# A nanobody against the helices and loops of YhbY

A leucine in a loop of the target, touched by several binder side chains at once, marks this site, and glutamates line the two helices beside it. The target is the ribosome assembly RNA-binding protein YhbY from a Gammaproteobacteria bacterium, and the binder is a 112-residue nanobody.

Target sequence: MHLTGKQKRSLRGMAHDKKPVVSIGSQGLSESVLSEIEIALEHHELIKIKLPAGNKEERSEMLTKACSETLSEPIQLIGRVGVLFRKAKKSKIEFA

Starting nanobody: EVQLVESGGGLVQAGGSLRLSCVASGITVEDSMLAWYRQPPGNERDWVATIRDDETKYADSVKGRFTVSRDNAKNTLYLQMNSLEPEDTATYYCWDVYRRIWGQGTLVTVSS

All structures and outcomes here are model predictions, untested by experiment. Residues are numbered sequentially along each chain, without an antibody scheme. Each variant is made from the best design so far, which I call the template.

## The surface around target Leu71 and Glu42

The first variant combines M33K and K57Y. Binder Met33, in CDR1, rests against target Glu38, Thr70 and Leu71, while Lys57, in CDR2, lies on Ser68 and Leu71. Predicted binding is impaired. The model finds no reliable pose, so neither swap can be singled out.

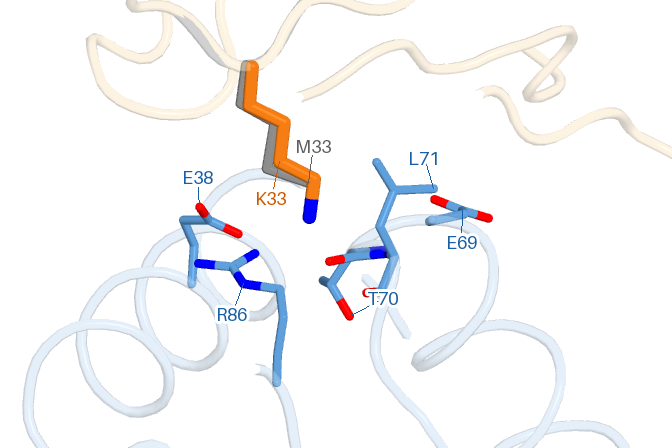
M33K laid onto the template's pose near target Glu38, Thr70 and Leu71, with the old side chain gray, the new one orange and target residues blue. In every panel, a dashed line is a polar contact in that particular model; the discussion ignores those that don't recur across predictions.

K57D alone reverses the charge of the lysine lying on target Ser68 and Leu71. With it in place, computed binding is weaker than the template's. The pose is uncertain, but an aspartate may be unwelcome near target Glu73.

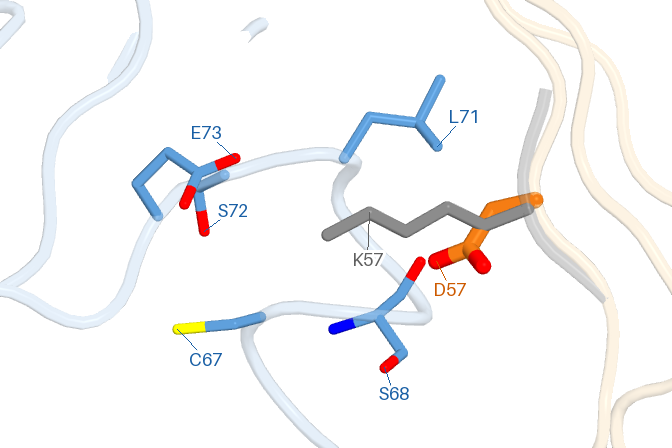
K57D laid onto the template's pose near target Ser68, Leu71 and Glu73.

R52D replaces an arginine that forms a salt bridge with target Glu42, hydrogen-bonds to the Lys87 backbone and leans on Arg86 despite their like charges. Predicted affinity is compromised. No dependable pose emerges, though an acid here would presumably turn attraction to Glu42 into repulsion.

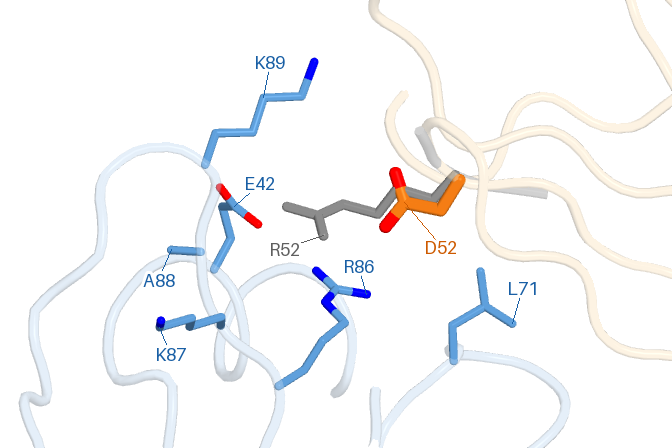
R52D laid onto the template's pose near target Glu42, Arg86 and Lys87.

## CDR3 and the helix bearing target Glu38

V97T and Y98L change two binder neighbors that both press on target Glu38. Next to the template, this variant is predicted to bind far better, and it becomes the new template. Thr97 meets target Leu34, while Leu98 lies against Glu38 and Ile39 and hydrogen-bonds through its backbone to Ser35. Leucine may fit the helix more closely than a bulky ring does, but the credit belongs to the pair.

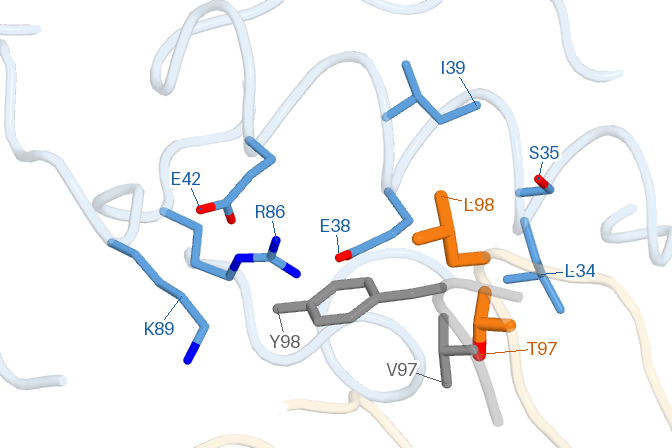
V97T and Y98L beside target Leu34, Ser35, Glu38 and Ile39.

L98R and R100Y replace that leucine and a binder arginine resting on target Ser32 and Ser35. Together they likely disfavor complex formation. Arg98 keeps the backbone bond and the Glu38 contact but loses Ile39, and Tyr100 sits on target Glu31 and Ser32. The cost may be lost nonpolar packing, since Arg98 gains no salt bridge in return, or the removal of Arg100.

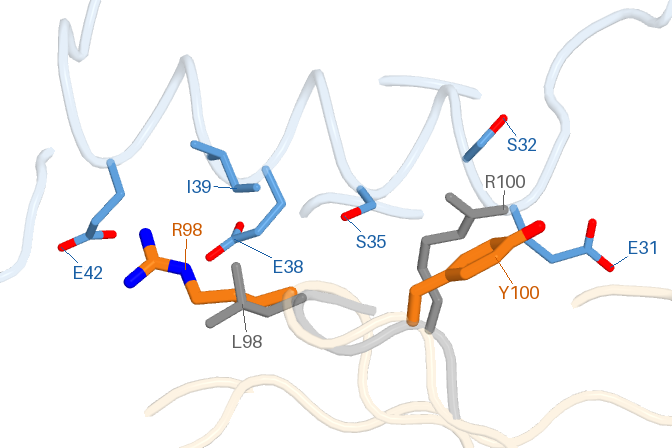
L98R and R100Y beside target Glu31, Ser32, Glu38 and Ile39.

## CDR2, CDR3 and the target loops

I51M changes a binder residue that only grazes target Leu71, and R52Q removes the arginine paired with Glu42. In the model, this variant underperforms the template by a wide margin. It has no trustworthy pose, but given R52D, I suspect the missing arginine.

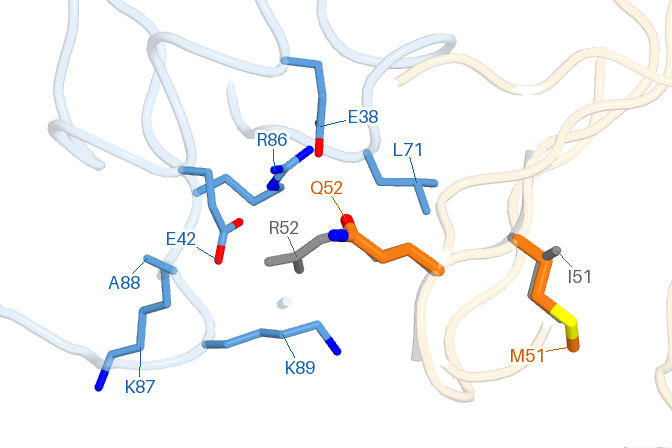
I51M and R52Q laid onto the template's pose near target Glu42, Leu71 and Arg86.

E55R comes with L98F. Binder Glu55 hydrogen-bonds to the backbone of target Met1 and touches Leu71 near Glu73, while Leu98 covers Glu38 and Ile39. Predicted binding is severely impaired. With no settled pose, contacts cannot explain why, although returning a ring to position 98 could contribute.

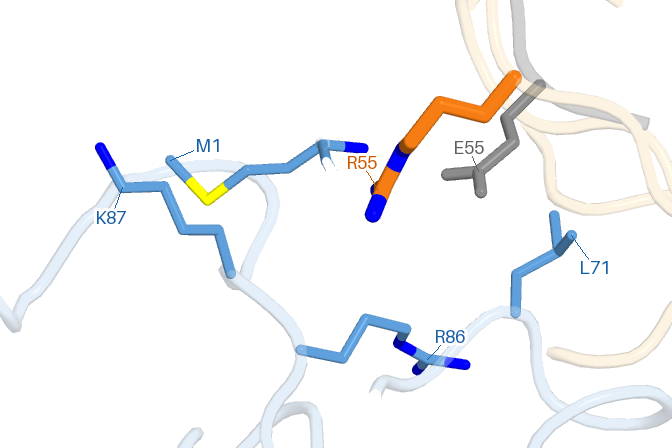
E55R beside target Met1, Leu71, Arg86 and Lys87.

T50I and T56I replace two binder threonines. Thr50 hydrogen-bonds to the backbone of target Glu69 and touches Glu69 and Leu71, whereas Thr56 scarcely reaches Leu71. With both swaps, computed binding is much weaker. Ile50 keeps Leu71 but loses Glu69, and Ile56 stays peripheral, which suggests that a larger, nonpolar side chain fits poorly at position 50.

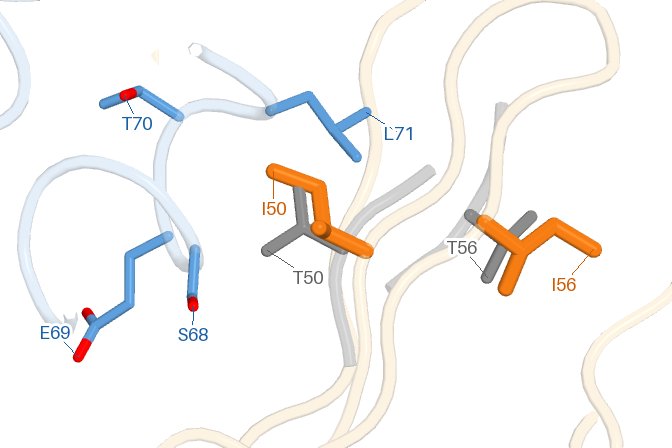
T50I and T56I beside target Glu69, Thr70 and Leu71.

T50N alters the same threonine at target Glu69, and T97F replaces the one on Leu34. Introduced together, they give a predicted affinity that is badly compromised. The binder cannot be placed reliably. Both side chains grow, so crowding at either is plausible.

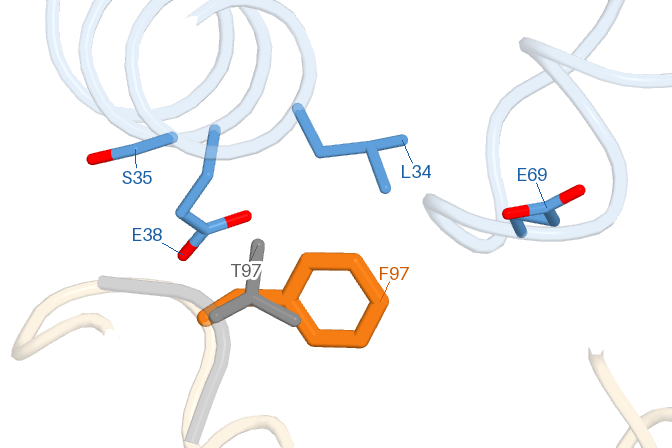
T97F laid onto the template's pose near target Leu34, Ser35 and Glu38.

T56I returns with K57R. In the template, binder Lys57 lies on target Leu71, which Thr56 only brushes. This variant is predicted to bind better, and both swaps are carried forward. Arg57 hydrogen-bonds to the backbones of target Cys67 and Ser72, contacts Ser68 and Leu71, and forms a salt bridge with Glu73. Ile56 still hardly touches the target, so the likelier source is arginine's guanidinium group, which can serve several acceptors at once, though it is not tested alone.

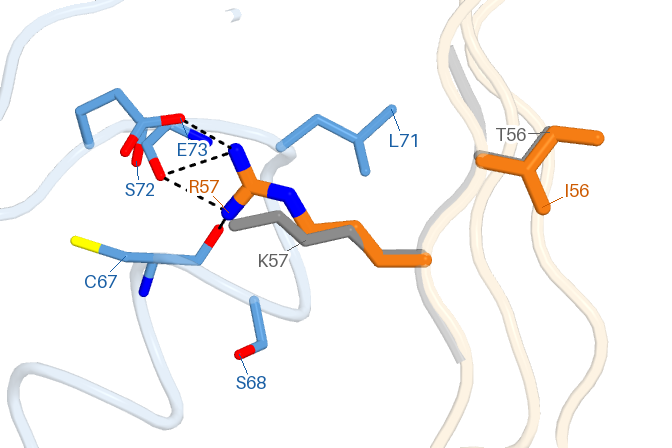
T56I and K57R beside target Cys67, Leu71, Ser72 and Glu73.

## The edges at target Ser35 and Lys89

I56V trims the binder residue skimming target Leu71, and R100H replaces the arginine on Ser32 and Ser35. The pair is predicted to strongly disfavor complex formation. Val56 remains marginal, while His100 hydrogen-bonds to Ser35 but leaves Ser32, and the binder's backbone bond to Ser35 shifts from Leu98 to Thr97. Arginine's reach and charge may suit this acidic helix better than histidine does.

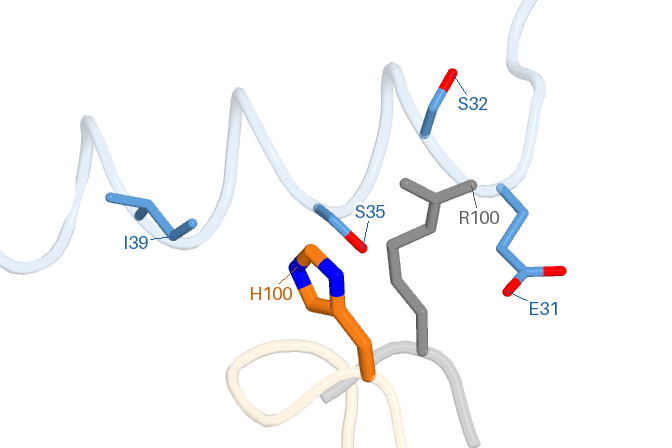
R100H beside target Glu31, Ser32 and Ser35.

I51L and D53S change a binder residue that barely meets target Leu71 and an aspartate salt-bridged to Lys89. In the model, the variant performs like the template, which is kept. Leu51 stays marginal and Ser53 makes no lasting contact, so that salt bridge appears to be worth little.

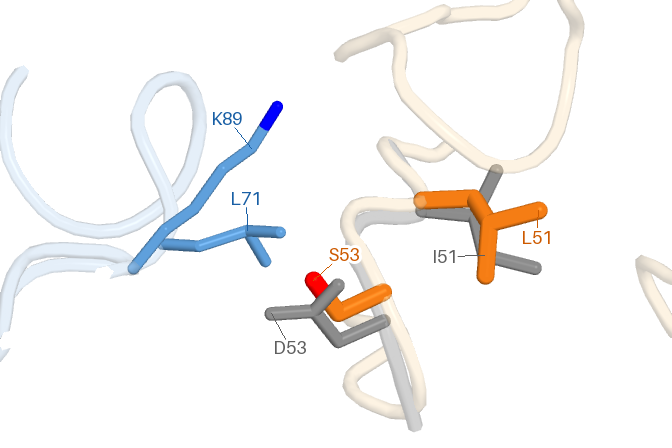
I51L and D53S beside target Leu71 and Lys89.

## The backbone of target Glu69

T50S removes a methyl group from the binder threonine that bonds to the target's Glu69 backbone and touches Leu71. Predicted binding is improved, and this becomes the template. Ser50 keeps both interactions, and binder Met33 regains a contact with Leu71 that was lost when CDR3 changed. The smaller side chain probably lets the surfaces settle together.

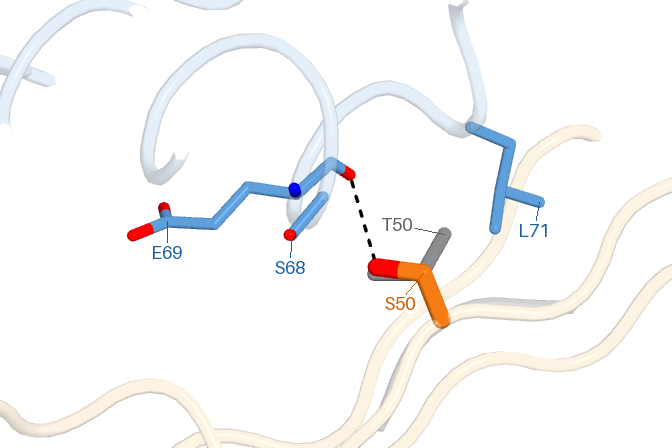
T50S beside target Ser68, Glu69 and Leu71.

S50A then removes the hydroxyl that bonds to target Glu69. With alanine in place, computed binding is about the same, and serine stays. Ala50 touches Leu71 without the hydrogen bond, suggesting that small size matters more here than the bond does.

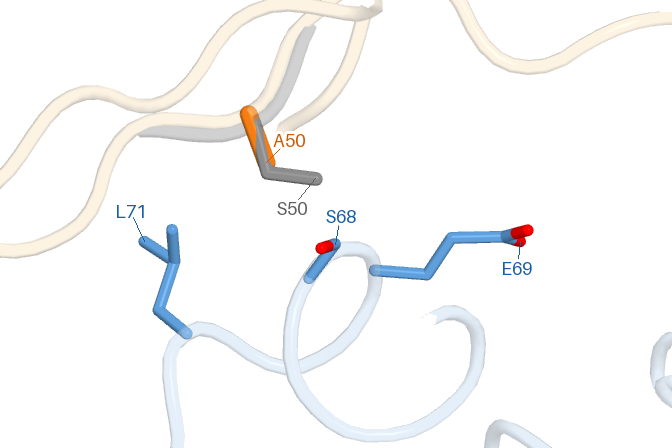
S50A beside target Ser68, Glu69 and Leu71.

## The acidic helix and the basic loop

D53E lengthens the binder's partner for target Lys89, and T97N replaces a threonine now touching Leu34 and Glu38. Predicted affinity is conserved, and the template stands. Glu53 hardly reaches Lys89, while Asn97 keeps the packing and adds hydrogen bonds to Glu38 and the backbones of Leu34 and Ser35. The new bonds may only repay the cost of shedding water, or the two swaps may offset each other.

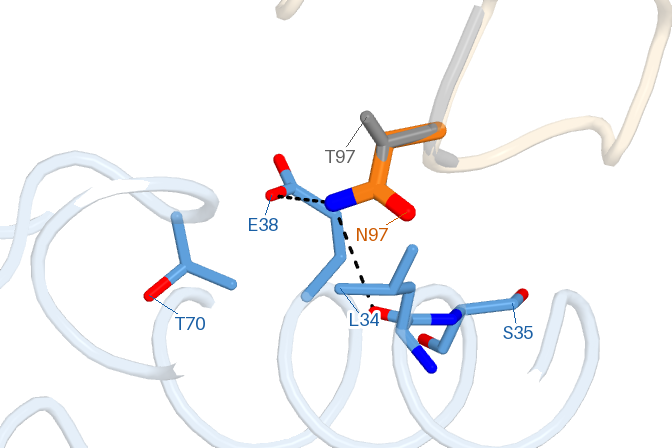
T97N beside target Leu34, Ser35 and Glu38.

R52Q and R100Q neutralize two binder arginines, one paired with target Glu42 and the other on Ser32 and Ser35. Next to the template, this variant is predicted to bind far worse. Gln52 loses the salt bridge and the Lys87 backbone bond, merely brushing the target, while Gln100 lies on Glu31 and Ser35. The losses at position 52 seem the clearest cause, though either swap could contribute.

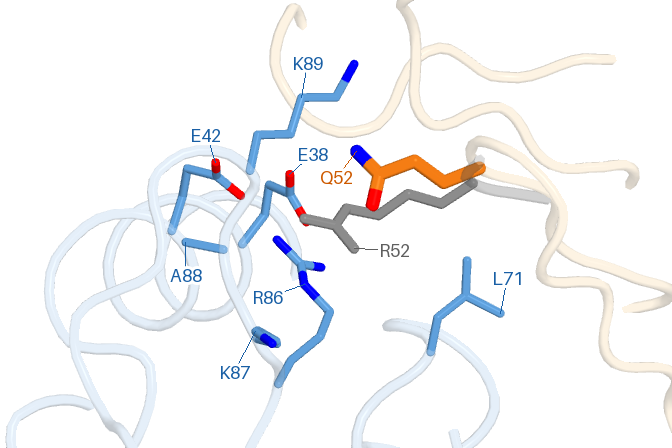
R52Q beside target Glu42, Arg86 and Lys87.

## Beside the target's N-terminus

E55M replaces the binder glutamate that bonds to the backbone of target Met1 and touches Leu71 near Glu73. It likely leaves complex formation unaffected and is not kept. Met55 lies against Leu71 and Arg86, so added packing and relief of charge repulsion may balance the lost hydrogen bond.

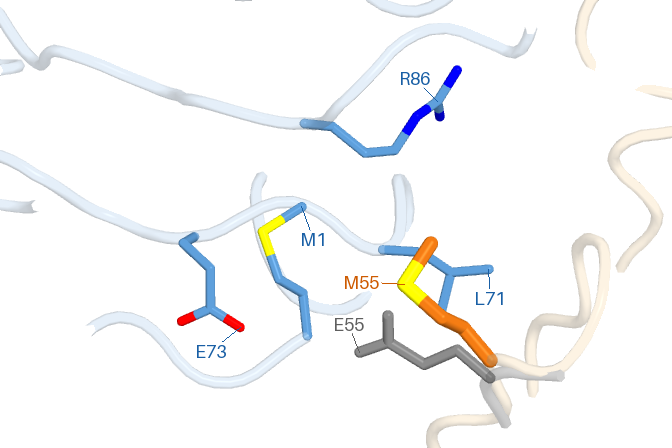
E55M beside target Met1, Leu71, Glu73 and Arg86.

D31Y changes a CDR1 residue that just grazes target Lys89, and E55Y replaces the same glutamate at Met1 and Leu71. The binder bearing both is predicted to underperform the template. Tyr31 bonds through its backbone to Lys89, binder Asp53 loses its salt bridge, and Tyr55 rests on Met1 without the hydrogen bond or the Leu71 contact. Since the bridge and bond seemed dispensable earlier, leaving Leu71 or accommodating two rings may be the cost.

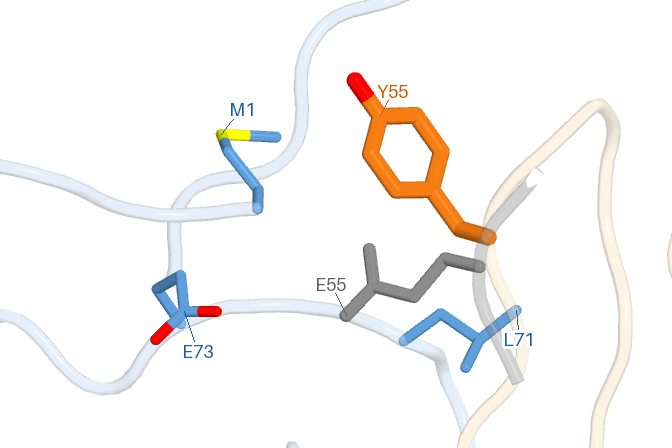
E55Y beside target Met1, Leu71 and Glu73.

## The interface as a whole

The best design carries T50S, T56I, K57R, V97T and Y98L. It is predicted to bind far better than the starting nanobody, with a confidently modelled interface.

Final nanobody: EVQLVESGGGLVQAGGSLRLSCVASGITVEDSMLAWYRQPPGNERDWVASIRDDEIRYADSVKGRFTVSRDNAKNTLYLQMNSLEPEDTATYYCWDTLRRIWGQGTLVTVSS

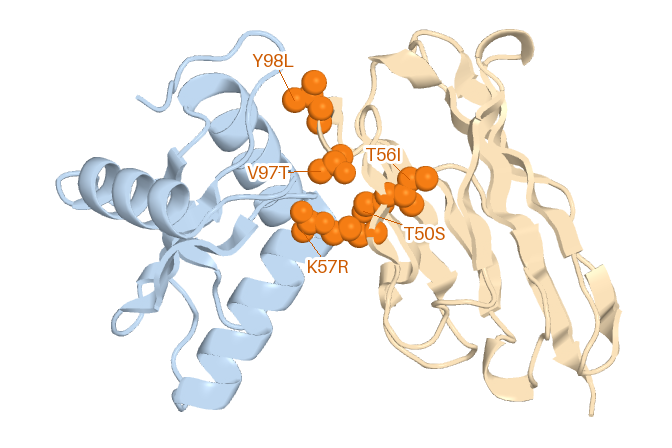
The final complex, with the target pale blue, the binder pale orange and the side chains that differ from the start as orange spheres.

The predictions favor a binder that surrounds target Leu71 and reaches the nearby glutamates with arginines. Binder Arg52 pairs with Glu42 and Arg57 with Glu73, and both also bond to target backbone. Position 50 does best with a small residue, serine or alanine, alongside Met33 on Leu71.

Along the target helix from Glu31 to Ile39, the favored CDR3 has threonine or asparagine at 97, leucine at 98 and arginine at 100, although all of that evidence comes from paired swaps. The framework adds contacts that no swap probes, including Tyr37 and Trp47 at target Glu69, and Trp95 and Trp102 at Glu31.

Binder position 53 appears tolerant, and 55 accepts methionine. The predictions argue against replacing Arg52, putting an acid at 57 and, less certainly, enlarging position 50, removing Arg100 or placing rings at 97 and 98. Extra hydrogen bonds alone are no assurance of better predicted binding.